Side-chain edits to a minibinder against an AbiEi family antitoxin

The target is a type IV toxin-antitoxin system AbiEi family antitoxin domain-containing protein from Gammaproteobacteria.

Target sequence: MPEITYSCVEKSYLEVLKEVPKHVSFEHADALLQGLHNLSPRKLDALLKGCFNVKVKRLFFWLAERNQQPWFKYLRPEEYDLGAGKRVVAVDGRLESKWQITVPKEM

Starting binder sequence: SLEEVAGALAVLFEANGLKISEENVLNFFRENGIKYFEKYKKRIAKKAKRLGKKKSKKEKRRALKELMKEMPKGLARALVAHIKLIAALRAKNQ

In silico complex, binder last:
Amino acid sequence: MPEITYSCVEKSYLEVLKEVPKHVSFEHADALLQGLHNLSPRKLDALLKGCFNVKVKRLFFWLAERNQQPWFKYLRPEEYDLGAGKRVVAVDGRLESKWQITVPKEM
Amino acid sequence: SLEEVAGALAVLFEANGLKISEENVLNFFRENGIKYFEKYKKRIAKKAKRLGKKKSKKEKRRALKELMKEMPKGLARALVAHIKLIAALRAKNQ
Repeated sequence: MPEITYSCVEKSYLEVLKEVPKHVSFEHADALLQGLHNLSPRKLDALLKGCFNVKVKRLFFWLAERNQQPWFKYLRPEEYDLGAGKRVVAVDGRLESKWQITVPKEM
Repeated sequence: SLEEVAGALAVLFEANGLKISEENVLNFFRENGIKYFEKYKKRIAKKAKRLGKKKSKKEKRRALKELMKEMPKGLARALVAHIKLIAALRAKNQ
């Protein structure tokens, strides 16, 4: 029988990031994160360690840092596989050098 | 906006104990004509209306499967992800 398993907030947000930029804009993902002040570092750690999507992980850290989220400081980005090299996420964007992804110039 | 649609669906799904799935999202989209998806809604609604004339449970299930093929998978996934996020936030705040 089908079962509904509602994701936790942490997992659901990462699933939204999978759809950036094609179906979800950077600005929308940014606005969604602004209100997520109570994410669990423990749940985030587990999710990031199990995540193979380099784009999602890099987007997540960039968005979390720029929004000055209080839980950001409890994450250690070096513990997760962030891949190598630049990733073009925003076409015609600027390179965010810390996270090695392109993002919209106005952000 | 996508967020507004997702919020309305989260309330509806919670109130009715409905499964959050691509199937139920596409069903809602077909039946309620949400403006945000108007371009895709028109194409999907025409096909769903033709297929929805089928009367058996099996035929209706097949019609929904055909409707899901018409919506870009990424758009359906993005909407499902938003519905799940809103539902999770509401559960956490209770």

All structures and binding effects here are model predictions, and experiments might show otherwise.

The first mutant, A87Q/A88I, replaces two alanines in binder helix 5, where A87 rests against target Y6 and A88 against target C8 and V9. The computed result is weaker binding. No reliable complex emerges, possibly because the larger side chains crowd this patch. The starting design remains the current lead.

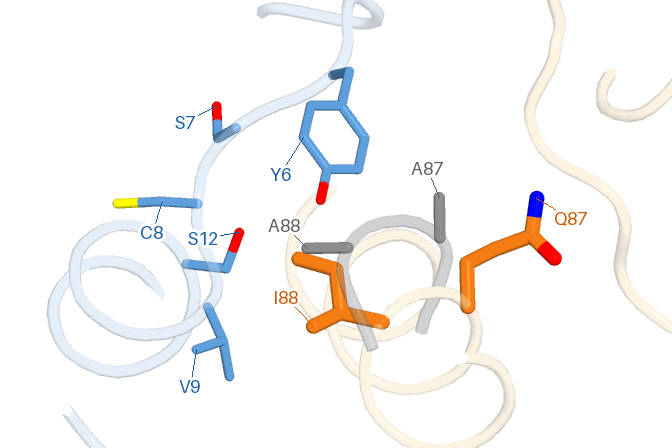
A87Q/A88I near target Y6, C8 and V9, with old side chains in gray, new ones in orange and target residues in blue. Only one of the repeated predictions is pictured each time, with dashes for its possible hydrogen bonds; the text goes by what most predictions agree on, which may be fewer bonds.

A78G/A88L changes the same A88 along with A78, which lies against target E19. Modeling suggests that the binder loses affinity. Its placement becomes uncertain; glycine may loosen the helix, and leucine may be too large at 88.

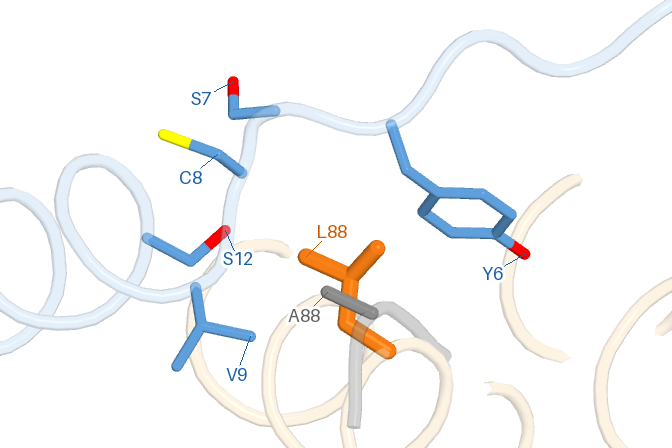
A88L beside target C8 and V9.

In K84Y/A88D/K92R, A88 changes together with K84, which grazes target S7, S12 and E15, and K92, which hydrogen-bonds to the target's N38 backbone. As a variant of the current lead, it is predicted to be a weaker binder. No dependable arrangement is found, and pressing a charged aspartate against target V9 is one plausible cost.

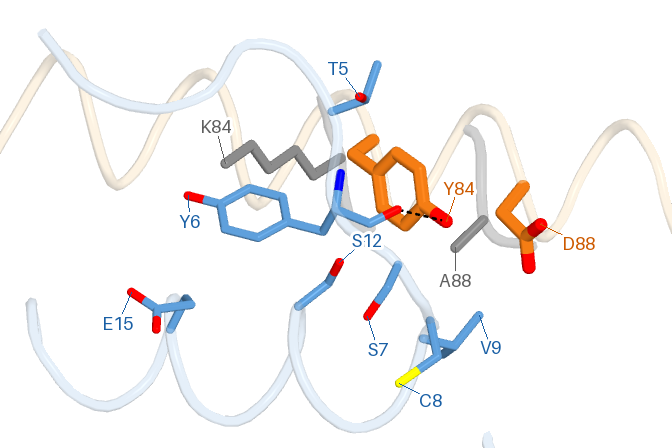
K84Y and A88D near target S7, V9, S12 and E15.

G74S/A78H/A88M enlarges both alanines and G74, which only brushes target E19 and H23. Weaker binding is computed. The binder has no well-defined position, perhaps because the added bulk holds helix 5 off the target.

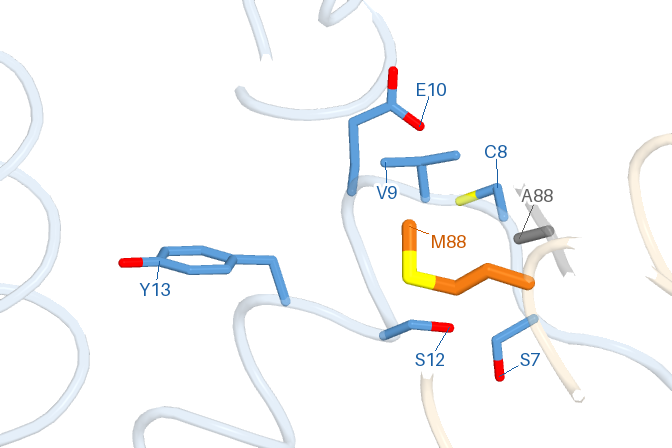
A88M, laid onto the earlier design's pose, near target C8 and V9.

H82G/K84F replaces the lightly engaged K84 and also H82, which touches target V16, V24 and H28 and hydrogen-bonds to the last. Modeling suggests a loss of affinity. The complex is unresolved, and glycine's inability to replace the histidine contacts may contribute.

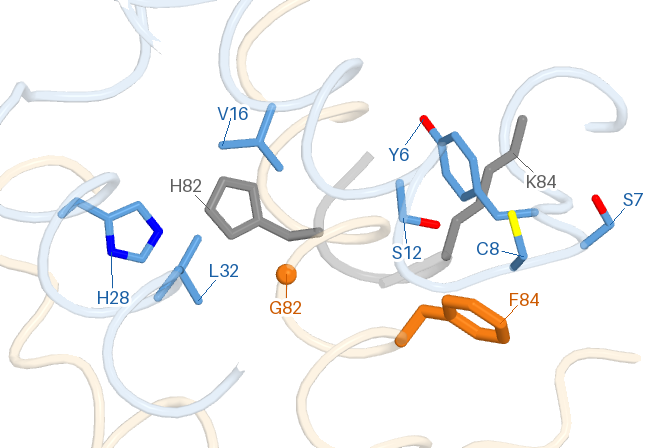
H82G/K84F near target S12, V16, H28 and L32.

A88M/L89W alters neighbors that share target V9, with L89 also reaching target L36. This mutant is expected to bind less well than the current lead. It finds no convincing fit, as might follow from two larger groups competing for space.

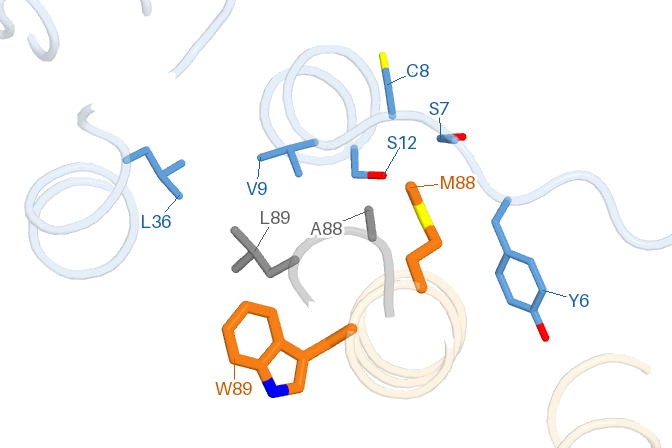
A88M/L89W, laid onto the earlier design's pose, near target V9 and L36.

G74A/A78I adds nonpolar bulk at the two small residues facing target E19. The calculation gives weaker binding, with no trustworthy contacts to inspect. Glycine, histidine and isoleucine at 78 have each accompanied a loss, hinting that alanine suits this site. The starting design is still the current lead.

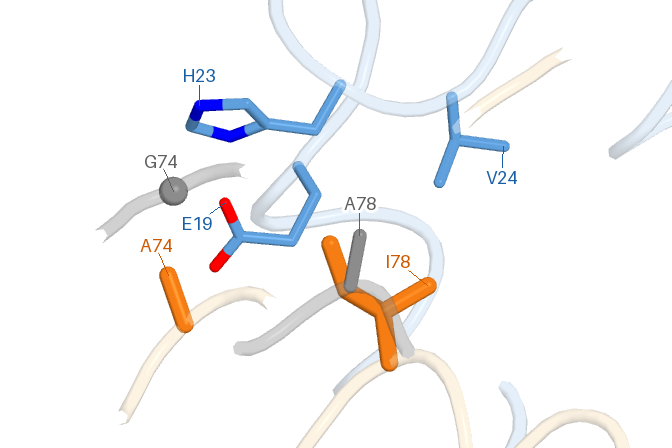
G74A/A78I near target E19 and H23.

E31F/L89Q changes E31 in binder helix 2, which has no lasting target contact, and L89, against target V9 and L36. Modeling suggests a large gain in affinity, and this becomes the current lead. F31 meets target H28, while Q89 keeps only L36. The binder shifts, and its N32 now touches target V24 and hydrogen-bonds to H28 and the S25 backbone. Binder H82 leaves target V16 and V24, and A87 leaves Y6. Recruiting helix 2 probably outweighs these losses, though neither edit can be credited alone.

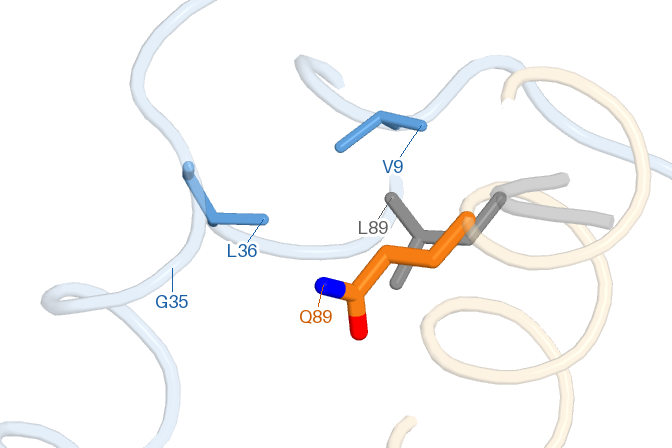
L89Q beside target V9, G35 and L36.

F31L/N32Q/K92I alters those helix 2 contacts and K92, which touches target V9 and bonds to the N38 backbone. Relative to the current lead, it is a far weaker predicted binder. No reliable placement remains. Glutamine may overreach the hydrogen bonds of N32, and isoleucine's side chain cannot make that of K92.

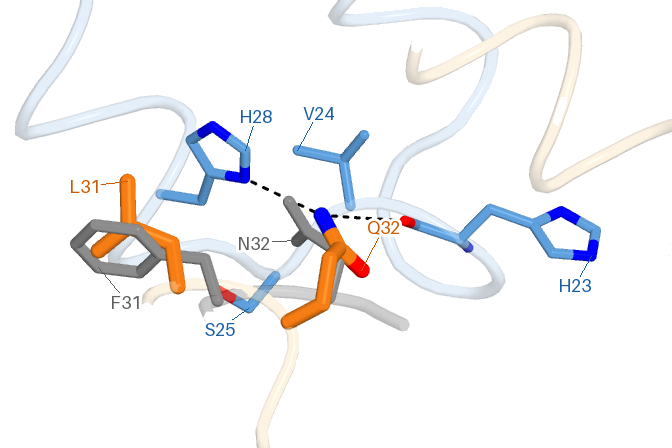
F31L/N32Q near target V24, S25 and H28.

R77Q/A81Y replaces R77, salt-bridged to target E19, and A81, which sits against target E15 and V16. Much weaker binding is computed. The complex becomes uncertain, plausibly because a charge pair is removed while a ring enters a tight space.

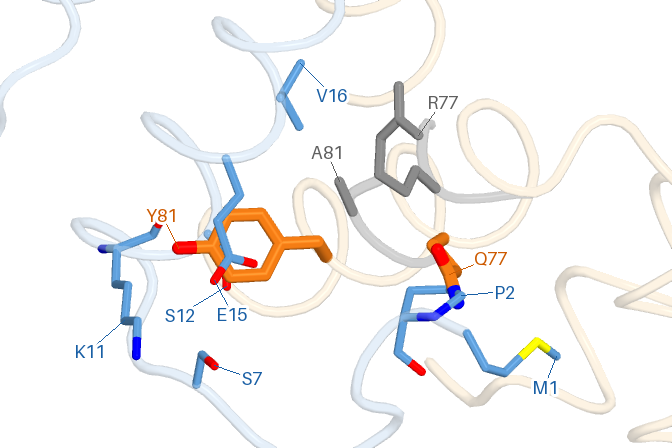
R77Q/A81Y, laid onto the earlier design's pose, near target E15 and V16.

A78G/A88M revisits the alanines, with A78 now against target E19 and H23, and A88 against target Y6, C8 and V9. Modeling suggests a large drop in affinity. No settled arrangement appears, so the shifted binder seems no more tolerant at these positions.

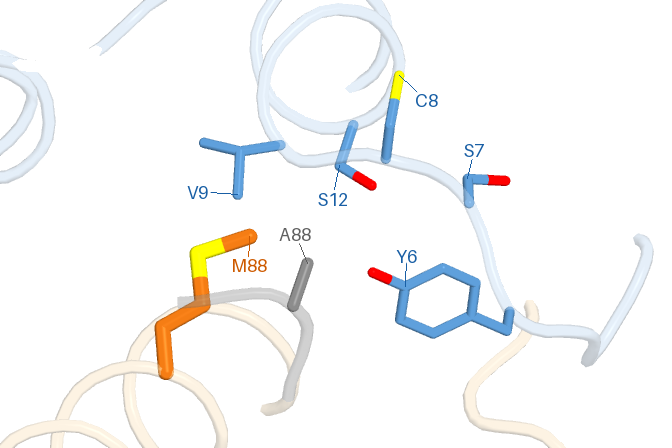
A88M, laid onto the earlier design's pose, near target Y6, C8 and V9.

H82G/K84F is now applied where H82 touches target H28, and K84 bonds to target S7 and the E3 backbone and forms a salt bridge with E15. It is predicted to bind far less well than the current lead. G82 scarcely reaches target V16 and L32, while F84 lies against Y6, C8, V9 and S12. Binder L75, R77 and V80 gain contacts, but N32 loses target V24 and the S25 backbone, and A78 loses H23. The new nonpolar contacts apparently cannot repay the lost polar ones.

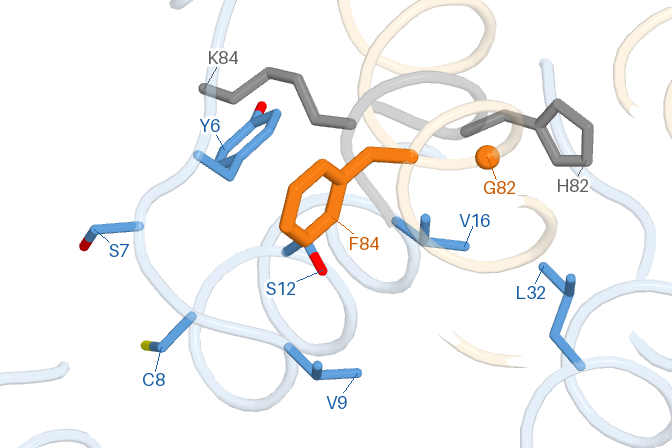
H82G/K84F near target Y6, V9, S12, V16 and L32.

L18F/Y36K/H82Y changes L18, a loop residue skimming target I4, T5 and Y6; Y36 in helix 3, without a persistent contact; and H82, against target H28. Tighter binding is computed, making this the current lead. F18 settles on target I4, K36 hydrogen-bonds to the K22 backbone, and Y82 spans H28 and L32. Binder L64 loses target I4, and A88 loses Y6. The larger rings may cover nonpolar surface better, but any of the edits could contribute.

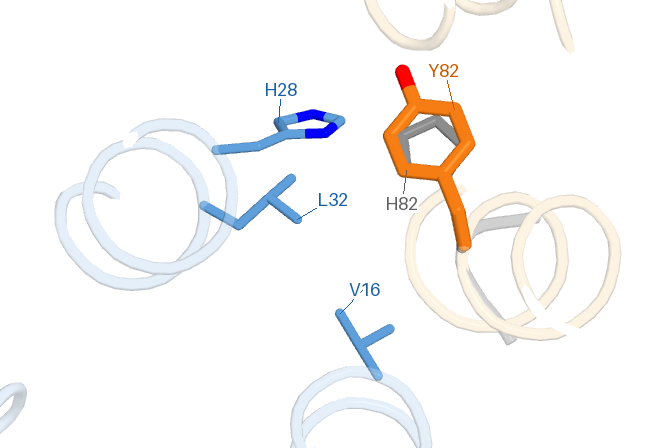
H82Y near target V16, H28 and L32.

Y82H/K92Q restores histidine where tyrosine spans target H28 and L32, and replaces K92, which touches target V9 and N38, bonds to the N38 backbone and pairs with E10. Modeling suggests that affinity falls, so the current lead stands. H82 keeps only target H28, and Q92 only V9. Shorter reach and the missing positive charge are both likely costs.

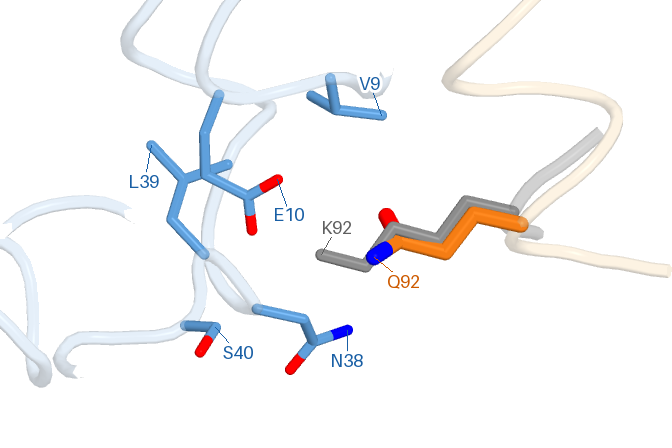
K92Q near target V9, E10 and N38.

A81F/A88Y puts rings in place of alanines touching target V16 and V9, respectively. Against the current lead, it is a much weaker predicted binder. The binder sits differently, with F81 lacking any stable contact and Y88 meeting target Y6. The original arrangement probably has no room for these rings.

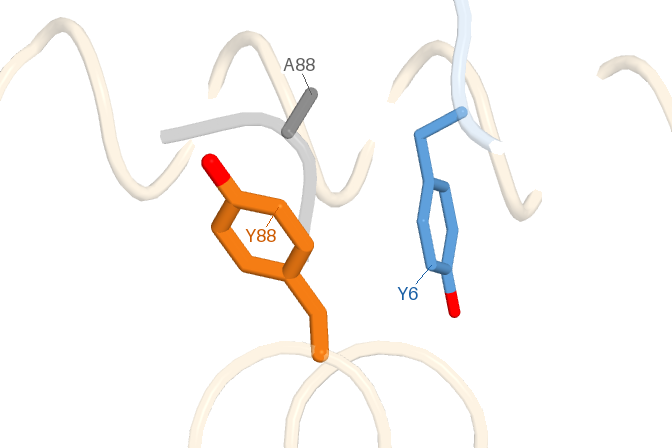
A88Y beside target Y6, with the old binder laid onto the new pose.

G52I/M71F changes a helix 3 glycine and a loop methionine, neither in sustained contact with the target. Computed binding is tighter, and this becomes the current lead. Neither new residue engages the target, but binder F18 gains target T5, L64 regains I4 and A88 regains Y6, while F28 loses H28. Direct contacts do not explain the gain, which may reflect changes within the binder's fold.

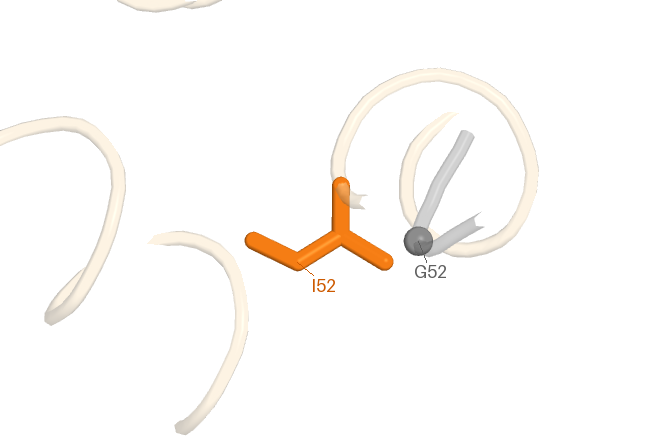
G52I, with no target residue close enough to be drawn.

R77I/L85W replaces the arginine paired with target E19 and the leucine nestled among target V9, S12, Y13, V16 and L32. Modeling suggests a steep loss of affinity, and the edits are dropped. I77 touches E19 without a salt bridge, and W85 trades V9 and V16 for L36. Binder A88 gains target C8, but Q89 loses L36 and its bond to the G35 backbone. Both the lost charge and an oversized ring may be responsible.

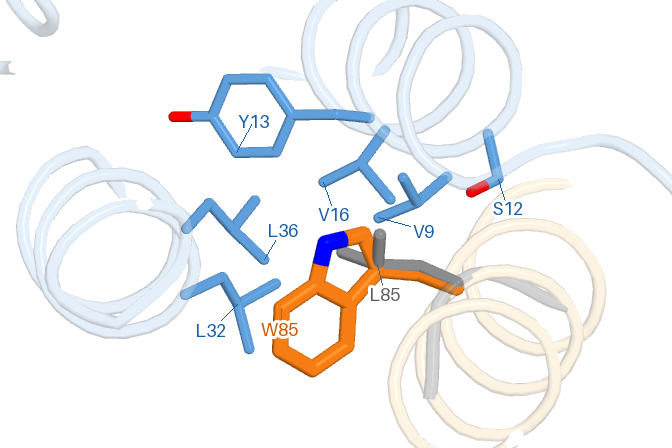
L85W among target V9, S12, Y13, V16, L32 and L36.

The best design overall carries L18F/E31F/Y36K/G52I/M71F/H82Y/L89Q. It has a confidently modeled interface and is predicted to bind far better than the starting design.

Final binder sequence: SLEEVAGALAVLFEANGFKISEENVLNFFRFNGIKKFEKYKKRIAKKAKRLIKKKSKKEKRRALKELMKEFPKGLARALVAYIKLIAAQRAKNQ

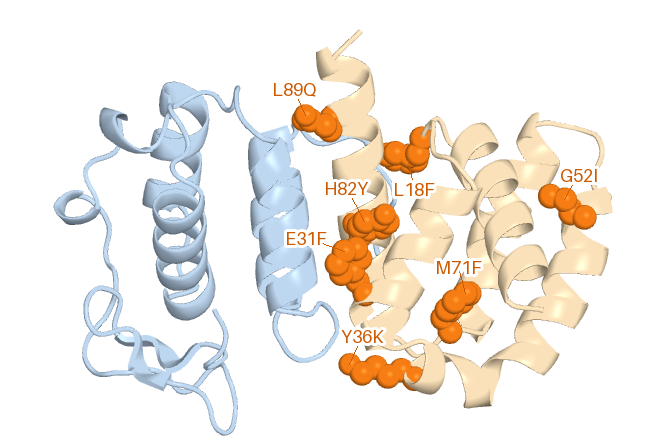
The final complex, with the target in pale blue, the binder in pale orange and side chains that differ from the start as orange spheres.

Since no edit is tested alone, the preferences at single positions are inferences. The predictions favor a close-fitting binder helix 5, with leucine at 85 in the largely nonpolar patch around target V9, V16 and L32, and alanines at 78, 81 and 88. Positive residues at 77, 84 and 92 complement target E19, E15 and E10, while Q89 bonds to the target's G35 backbone. Around target H28, the predictions favor aromatic residues at binder positions 31 and 82 and the short amide of N32, supported by K36 at the target's K22 backbone. Binder F18 covers target I4 to Y6, and I52 and F71 may help indirectly. They disfavor bulk at 78, 81, 85 and 88, glycine at 78 or 82, and the loss of the salt bridges or N32's hydrogen bonds.